Student: The target is the damage-inducible protein DinB from Deinococcales.

Target sequence: MTNAVESSAQTLPSSTELLAHWEGHRRLTRRTIERFPTDALFTFTPAPPMRPFGTMMLEVLGMVQPTLHGLLHGVWERSLQDFSAVETKEALLAAWDETGSWLQAQWAVLPAQRLADVESVYGMPRQTNVHVVLYLLDNEVHHRAQGFVYLRLLGIEPPAFYER

Starting minibinder: MEEIEIEKKNNVKITKTVDPKKNFIVIIAKYDDENEEYALSKLKKFAKEFEGKGYKAVILPFFEYDGKLSLRLILYKK

This is the structural model for those sequences.
């Protein structure tokens, strides 16, 4: 039967749980974007050389496709997807949601073994590929926390940090 | 959510997705490499049509899991 396969598949979180965790964070990040005034999202910075929050979100979006391409096809290109045409809050929210829908579609066919495969991705030490997904999550959470500070500086209450 | 096939010819499939929970419309052209120019020209025509109706447009490229490509035209209003 499948004894050896079952033994190798006993780790947590599962592929499904990992995506659900990521989607929860993406919902909170989306709410954070929504809280920014339209005229501040791509312009406000607390101090040089800090970037506007909208610009940081274009970076976060740009990491998703190359990461999934590498997971699905074994080709790890370092180029971010170019979102520079996204220049308004409404465009960013739409691109965020469309990227989320695209992510769900790719993830649905991603073999769970790909997350357990060990590679040296982007010059990082050899690790299971799940670490590339965790890097994206870490980066998103890091910049969302900056967004919370930006909102406070603008006199705006951020979303509750624990909501998903 | 409503998904409507607009065209399927010359190895290019174009669909329109409207989700009542969202403030934007997506038109997706899915195609093989050699048909990108045709796919883009079709989406640019849709972009011009909807811009005439007060929408703003952005076109984003994606790699699809089945080895095909897509261009996703996002149409939104303020």

Tutor: Every structure and binding outcome here is computed; none comes from a measurement.

Student: Binder K22 grazes target D97 and S101, and binder F24 rests on target A94 and D97. Would K22D/F24L likely compromise the binder's hold?

Tutor: Yes, likely severely. No reliable bound structure emerges. A new negative charge near target D97 may be repelled, though the smaller side chain at binder 24 could also contribute.

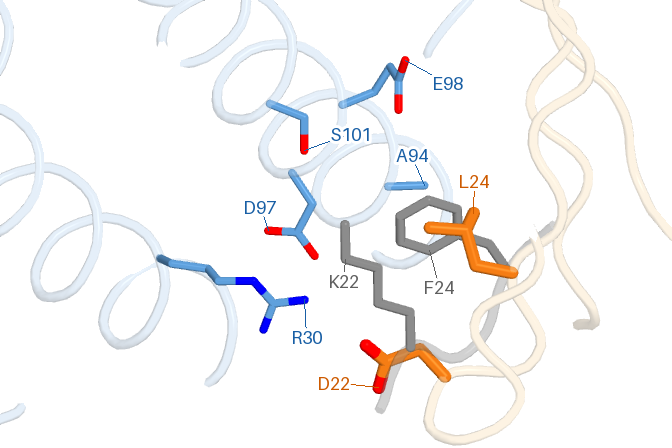
K22D/F24L near target A94, D97 and S101, with old side chains gray, new ones orange and target residues blue. These views use one predicted model apiece and draw its polar contacts as dashes; the text follows the consensus of the predictions, so the two can differ.

Student: Binder Y65 lies against target Q106 and V109, its backbone hydrogen-bonded to Q106. Binder Y76 covers target E90 and A91. What's the likely effect of Y65R/Y76R?

Tutor: Likely a large loss in binding, with no dependable pose. Flexible, charged arginines may be poor replacements for rings covering partly nonpolar patches.

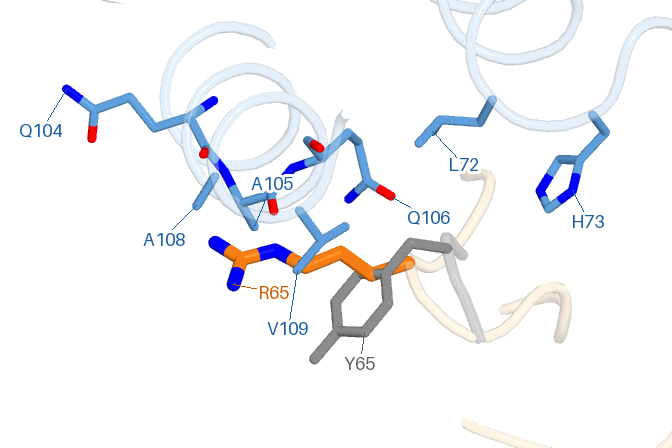
Y65R overlaid on the earlier pose, near target Q106 and V109.

Student: Binder R72 packs against target E98 and W102 and forms a salt bridge with E98. Changing it along with those tyrosines, is Y65Q/R72F/Y76F a weaker or stronger partner?

Tutor: Much weaker, the prediction suggests, and its placement is uncertain. Phenylalanine cannot form that salt bridge, but any of the edits could be responsible.

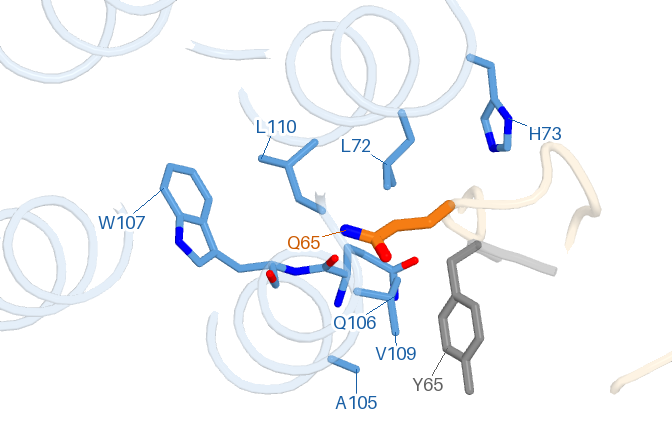
Y65Q overlaid on the earlier pose, near target Q106 and V109.

Student: On the binder's fourth strand, V58 touches target A85, and P61's backbone bonds to target Q65 and Q81. With V58L/P61S, would you call the binder stronger or weaker?

Tutor: Stronger, as modelled, so this becomes the running best. Binder L58 reaches target V86 and A95 as well as A85, while binder S61 keeps only the Q81 bond. Binder L60 also gains target A95. The longer leucine plausibly fills a nonpolar patch better, though serine may share the credit.

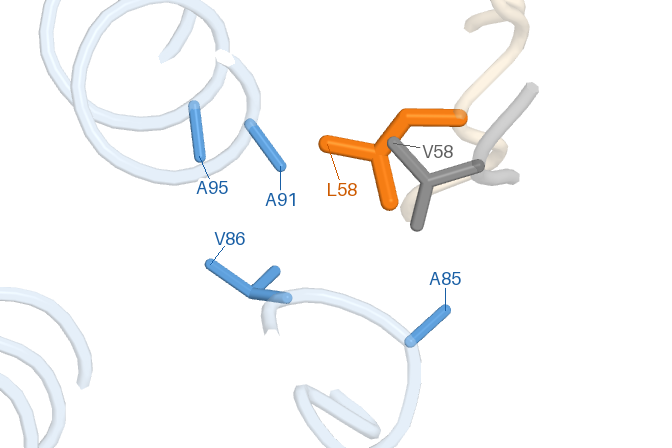
V58L beside target A85, V86 and A95.

Student: Binder I28 just brushes target E98, and binder Y65 now meets target L72, Q106 and V109. Does binding rise after I28K/Y65H?

Tutor: No, predicted binding stays flat, and the running best stands. Binder K28 finds no lasting contact, while H65 keeps tyrosine's partners and backbone bond. Another flat ring seems able to do that job.

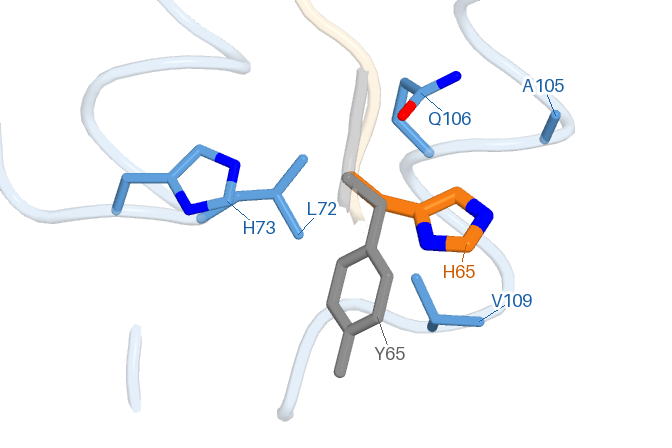
Y65H beside target L72, Q106 and V109.

Student: Binder F62 sits against target Q65, T99 and W102, binder R72 pairs with target E98, and binder I74 lies on target A94 and E98. Would F62W/R72Q/I74Q likely loosen the hold?

Tutor: Yes, probably by a lot; no credible complex is predicted. Tryptophan may crowd the site, while the glutamines remove a charge and a nonpolar contact. These effects cannot be separated.

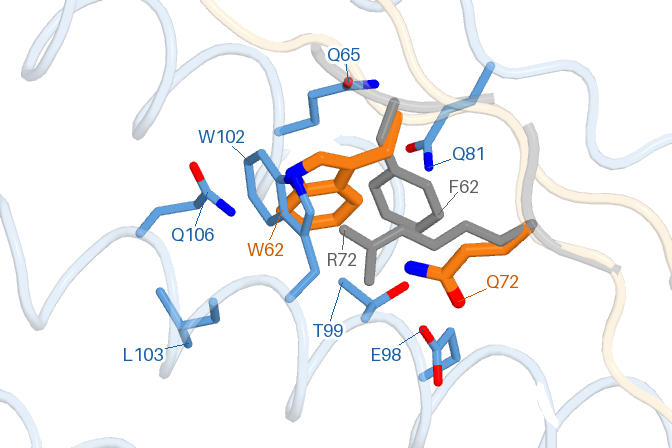
F62W and R72Q overlaid on the earlier pose, near target E98, T99 and W102.

Student: Binder F24 still leans on target D97, while K45, on the binder's helix, has no steady partner. What should we expect from F24K/K45E?

Tutor: Likely a gain in binding, and both edits enter the running best. Binder K24 only skims target D97, E45 makes no lasting contact, and binder S61 picks up target L80. Lysine may suit the acidic surroundings, but the contacts don't really explain the gain.

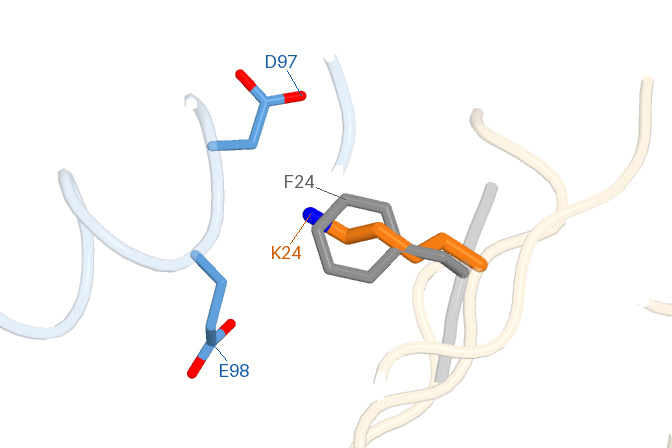
F24K near target D97 and E98.

Student: Binder N23 has no regular target contact. Binder F63 packs against target Q65, H69 and L80, with a backbone bond to target W102. Is N23G/F63P a weaker or stronger partner?

Tutor: Apparently neither, in the model, so we keep the running best. Binder G23 makes no steady contact either. Binder P63 packs against target Q65, H69 and W102 and retains the backbone bond, although binder S61 and Y65 lose some packing. Proline's compact ring may cover enough of the same surface.

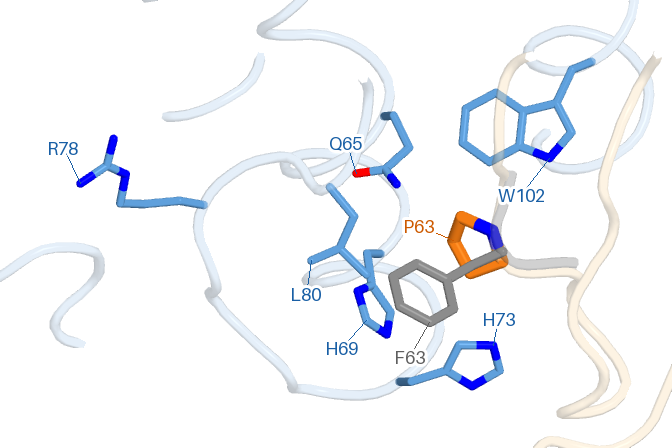
F63P beside target Q65, H69 and W102.

Student: Binder S61 touches target L80, binder F62 meets target T99 and W102, and binder Y76 covers target E90, A91 and A94. Would S61G/F62Y/Y76W make a stronger or weaker binder?

Tutor: Stronger, by prediction, giving a new running best. Binder G61 bonds through its backbone to target Q65. Binder Y62 adds hydrogen bonds to target Q81 and T99 and packing against E98, while binder W76 keeps the same partners. Binder F63 and L69 also gain contacts on the target's S79–L80 loop. Glycine may let the strand settle closer, or the new hydroxyl may help.

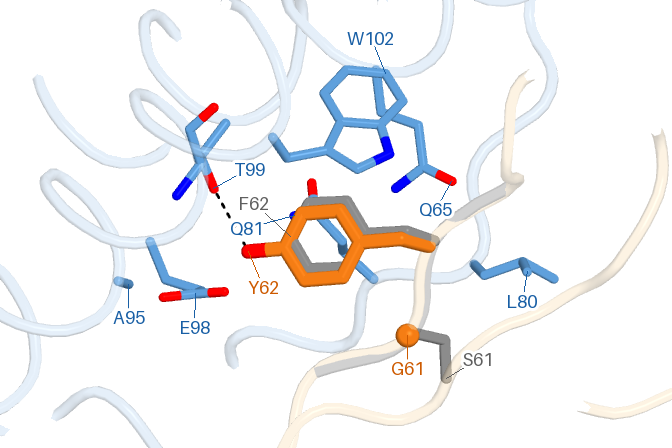
S61G and F62Y near target Q65, Q81 and T99.

Student: Take binder Y62, with those hydrogen bonds, and W76, over target E90, A91 and A94. Does binding rise after Y62F/W76F?

Tutor: No, computed binding stays about level, and the running best is unchanged. Binder F62 loses the hydrogen bonds but packs against target Q81, E98, T99 and W102, and F76 covers the same patch. Plain rings seem sufficient, which indirectly points to glycine in the previous gain.

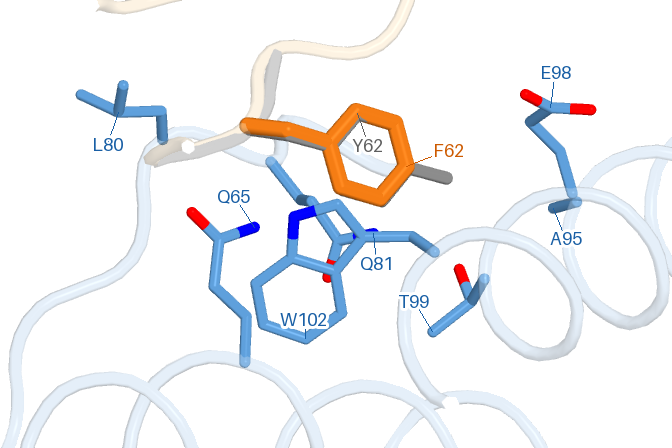
Y62F among target Q81, E98, T99 and W102.

Student: Binder F63 now spans target Q65, H69 and R78 through L80, with backbone bonds to Q65 and W102. Would changing it and its hydrogen-bonding neighbor, Y62F/F63D, likely compromise the hold?

Tutor: Yes, the hold likely weakens. Binder F62 still packs, and D63 hydrogen-bonds to target Q65 and H69 but no longer covers the loop. Since Y62F was just tolerated, aspartate is the likelier cause: polar bonds apparently don't replace nonpolar packing here.

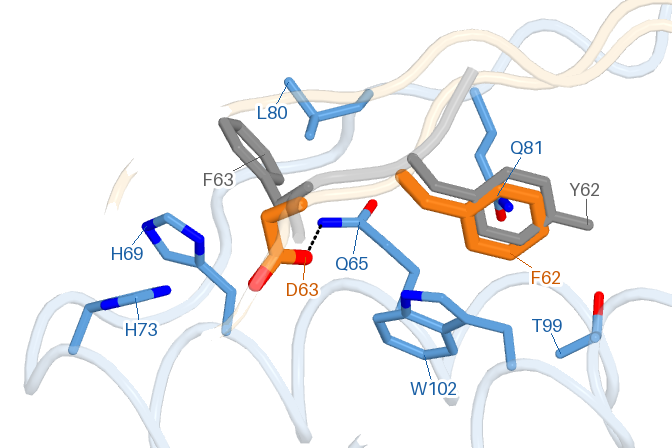
Y62F/F63D near target Q65, H69 and W102.

Student: Binder L58 contacts target A85, V86 and A95, and binder F63 bridges target H69 and that loop. What's the likely effect of L58H/F63Y?

Tutor: Likely a steep loss in binding. Binder H58 loses target A95, Y63 loses the loop, and binder Y62 gives up its bond to target Q81. Both edits add polarity where nonpolar side chains fitted, and either could be costly.

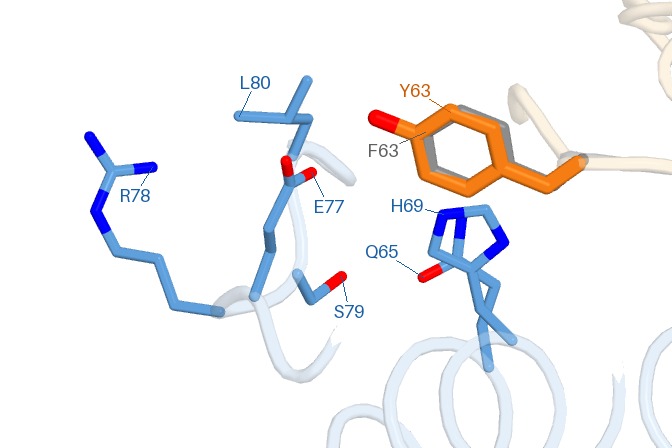
F63Y near target Q65, H69 and R78 through L80.

Student: Binder Y62, F63 and Y65 lie against target T99, H69 and V109, respectively. Is Y62V/F63I/Y65F a weaker or stronger partner?

Tutor: Far weaker, the model suggests, with no trustworthy pose. All the replacements are hydrophobic, so shape probably matters too. Branched valine and isoleucine may not cover what the rings did.

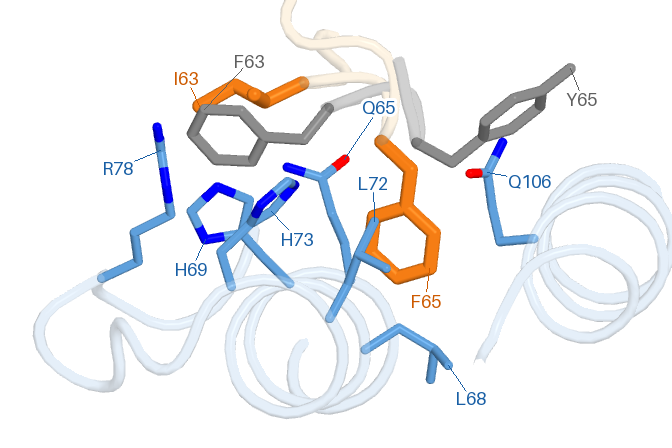
F63I and Y65F near target H69, L72 and Q106.

Student: Next to binder F63 and its loop contacts, binder E64 hydrogen-bonds to target Q106. With F63S/E64F, would you call the result stronger or weaker?

Tutor: Much weaker, as predicted. Binder S63 bonds to target H69 and keeps the backbone bond to W102, but leaves the loop. Binder F64 packs against target Q106 instead of hydrogen-bonding to it, and its backbone bonds to target H73. A ring one position along apparently cannot stand in for F63.

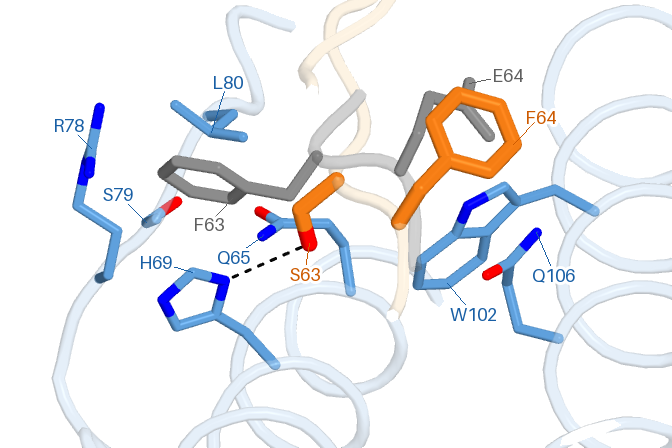
F63S/E64F near target H69, W102 and Q106.

Student: Binder K24 skims target D97 and E98, binder G67 has no steady contact, and binder R72 meets target E98 and W102. Does binding rise after K24N/G67L/R72N?

Tutor: No, predicted binding falls sharply. Binder N24 loses touch, and L67 reaches target H73. Binder N72 hydrogen-bonds to target E98 but lacks the salt bridge and the W102 contact. Asparagine may be too short and neutral, though losing the glycine could also strain the binder.

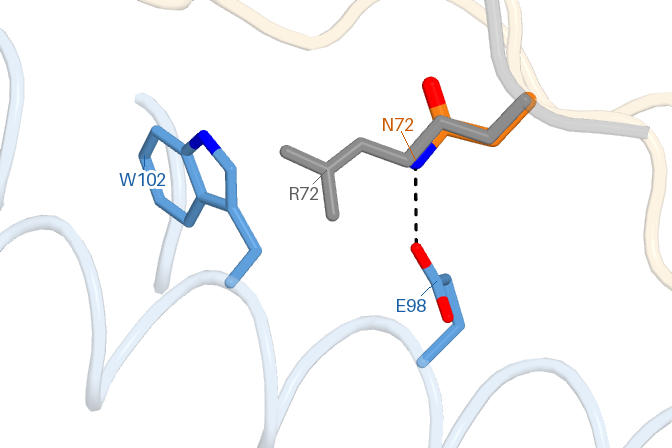
R72N beside target E98 and W102.

Student: Binder L60 packs against target F83 and A95, and binder Y62 against target E98, T99 and W102. Would L60K/Y62M likely compromise the hold?

Tutor: Yes, likely badly, and no convincing pose remains. Lysine would bring charge into a nonpolar patch, and methionine lacks the flat ring. Either could account for it.

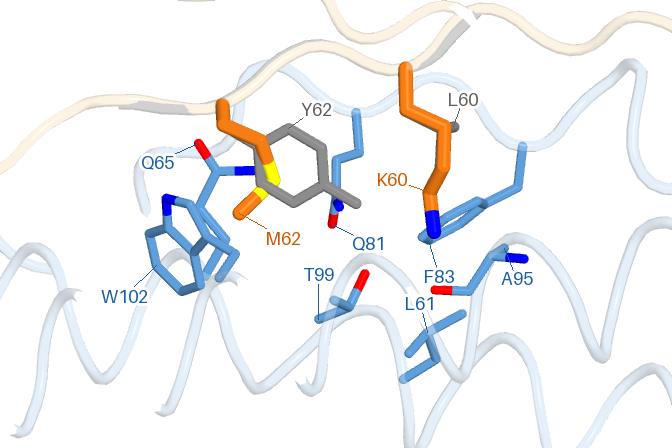
L60K/Y62M overlaid on the earlier pose, near target F83, A95 and W102.

Student: Besides Y62 against target W102, the binder has E64 bonded to target Q106 and I74 on target A94 and E98. What might Y62W/E64R/I74V do?

Tutor: Likely a major loss in binding, with the placement unresolved. Both variants with tryptophan at binder 62 fare poorly, consistent with crowding, but both also alter I74, and this one reverses a charge.

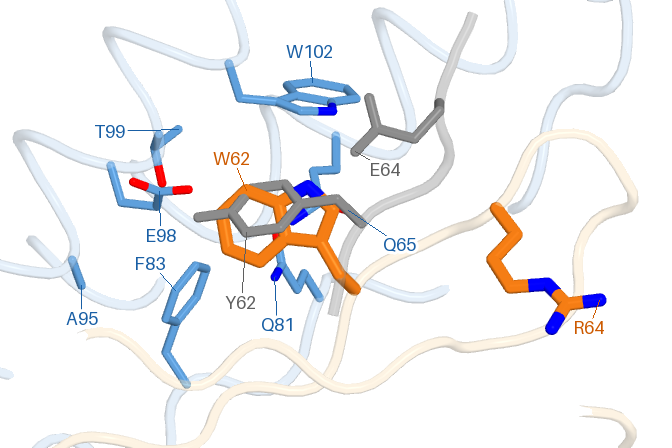
Y62W and E64R near target Q81, T99 and W102.

Student: Binder F63 covers target H69 and the loop, while binder R72 and I74 both meet target E98. Is F63M/R72K/I74K a weaker or stronger partner?

Tutor: Much weaker, the prediction indicates, again without a reliable complex. Lysine keeps the charge at binder 72 but not arginine's flat end. With binder 63 losing its ring and 74 gaining a charge, the cause stays open.

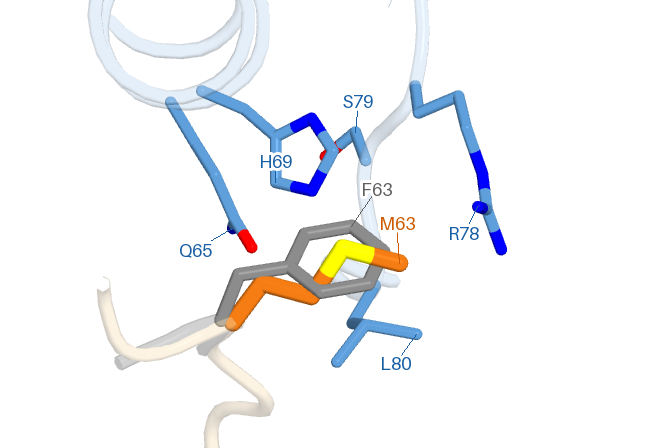
F63M overlaid on the earlier pose, near target Q65, H69 and L80.

Student: Which design comes out best overall?

Tutor: The one combining F24K, K45E, V58L, P61G, F62Y and Y76W. It is predicted to bind far better than the start, with a confidently modelled interface.

Final sequence: MEEIEIEKKNNVKITKTVDPKKNKIVIIAKYDDENEEYALSKLKEFAKEFEGKGYKALILGYFEYDGKLSLRLILWKK

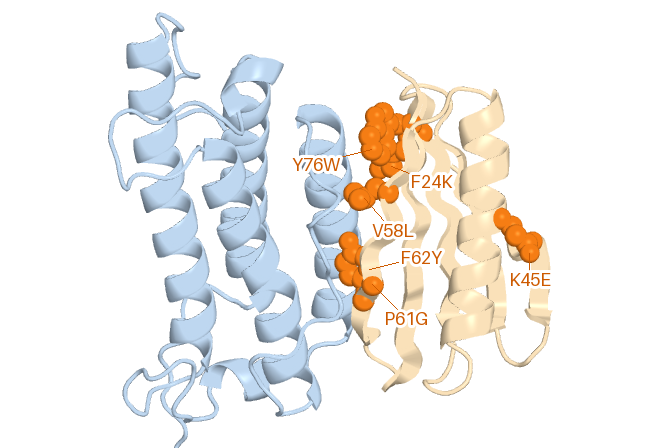
The final complex, with the target pale blue, the binder pale orange and side chains that differ from the start as orange spheres.

Student: What does this target want from a binder?

Tutor: The predictions favor an interface carried by the binder's fourth and fifth strands. They favor leucines at binder 58 and 60 against target F83, A85, V86 and A95, and glycine at 61, its backbone bonded to target Q65. Binder 62 suits phenylalanine or tyrosine against target T99 and W102. Binder 63 suits phenylalanine over target H69 and the loop, though proline was tolerated in an earlier design.

Rings fit at binder 65, by target Q106 and V109, and at 76, over target E90 and A91. Binder R72 and I74 are worth keeping against target E98, and lysine suits the edge at binder 24.

The predictions discourage polar or charged side chains at binder 58, 60, 63 and 74, tryptophan or non-aromatic residues at 62, and replacing R72. Those warnings come from combined edits, so each is an inference.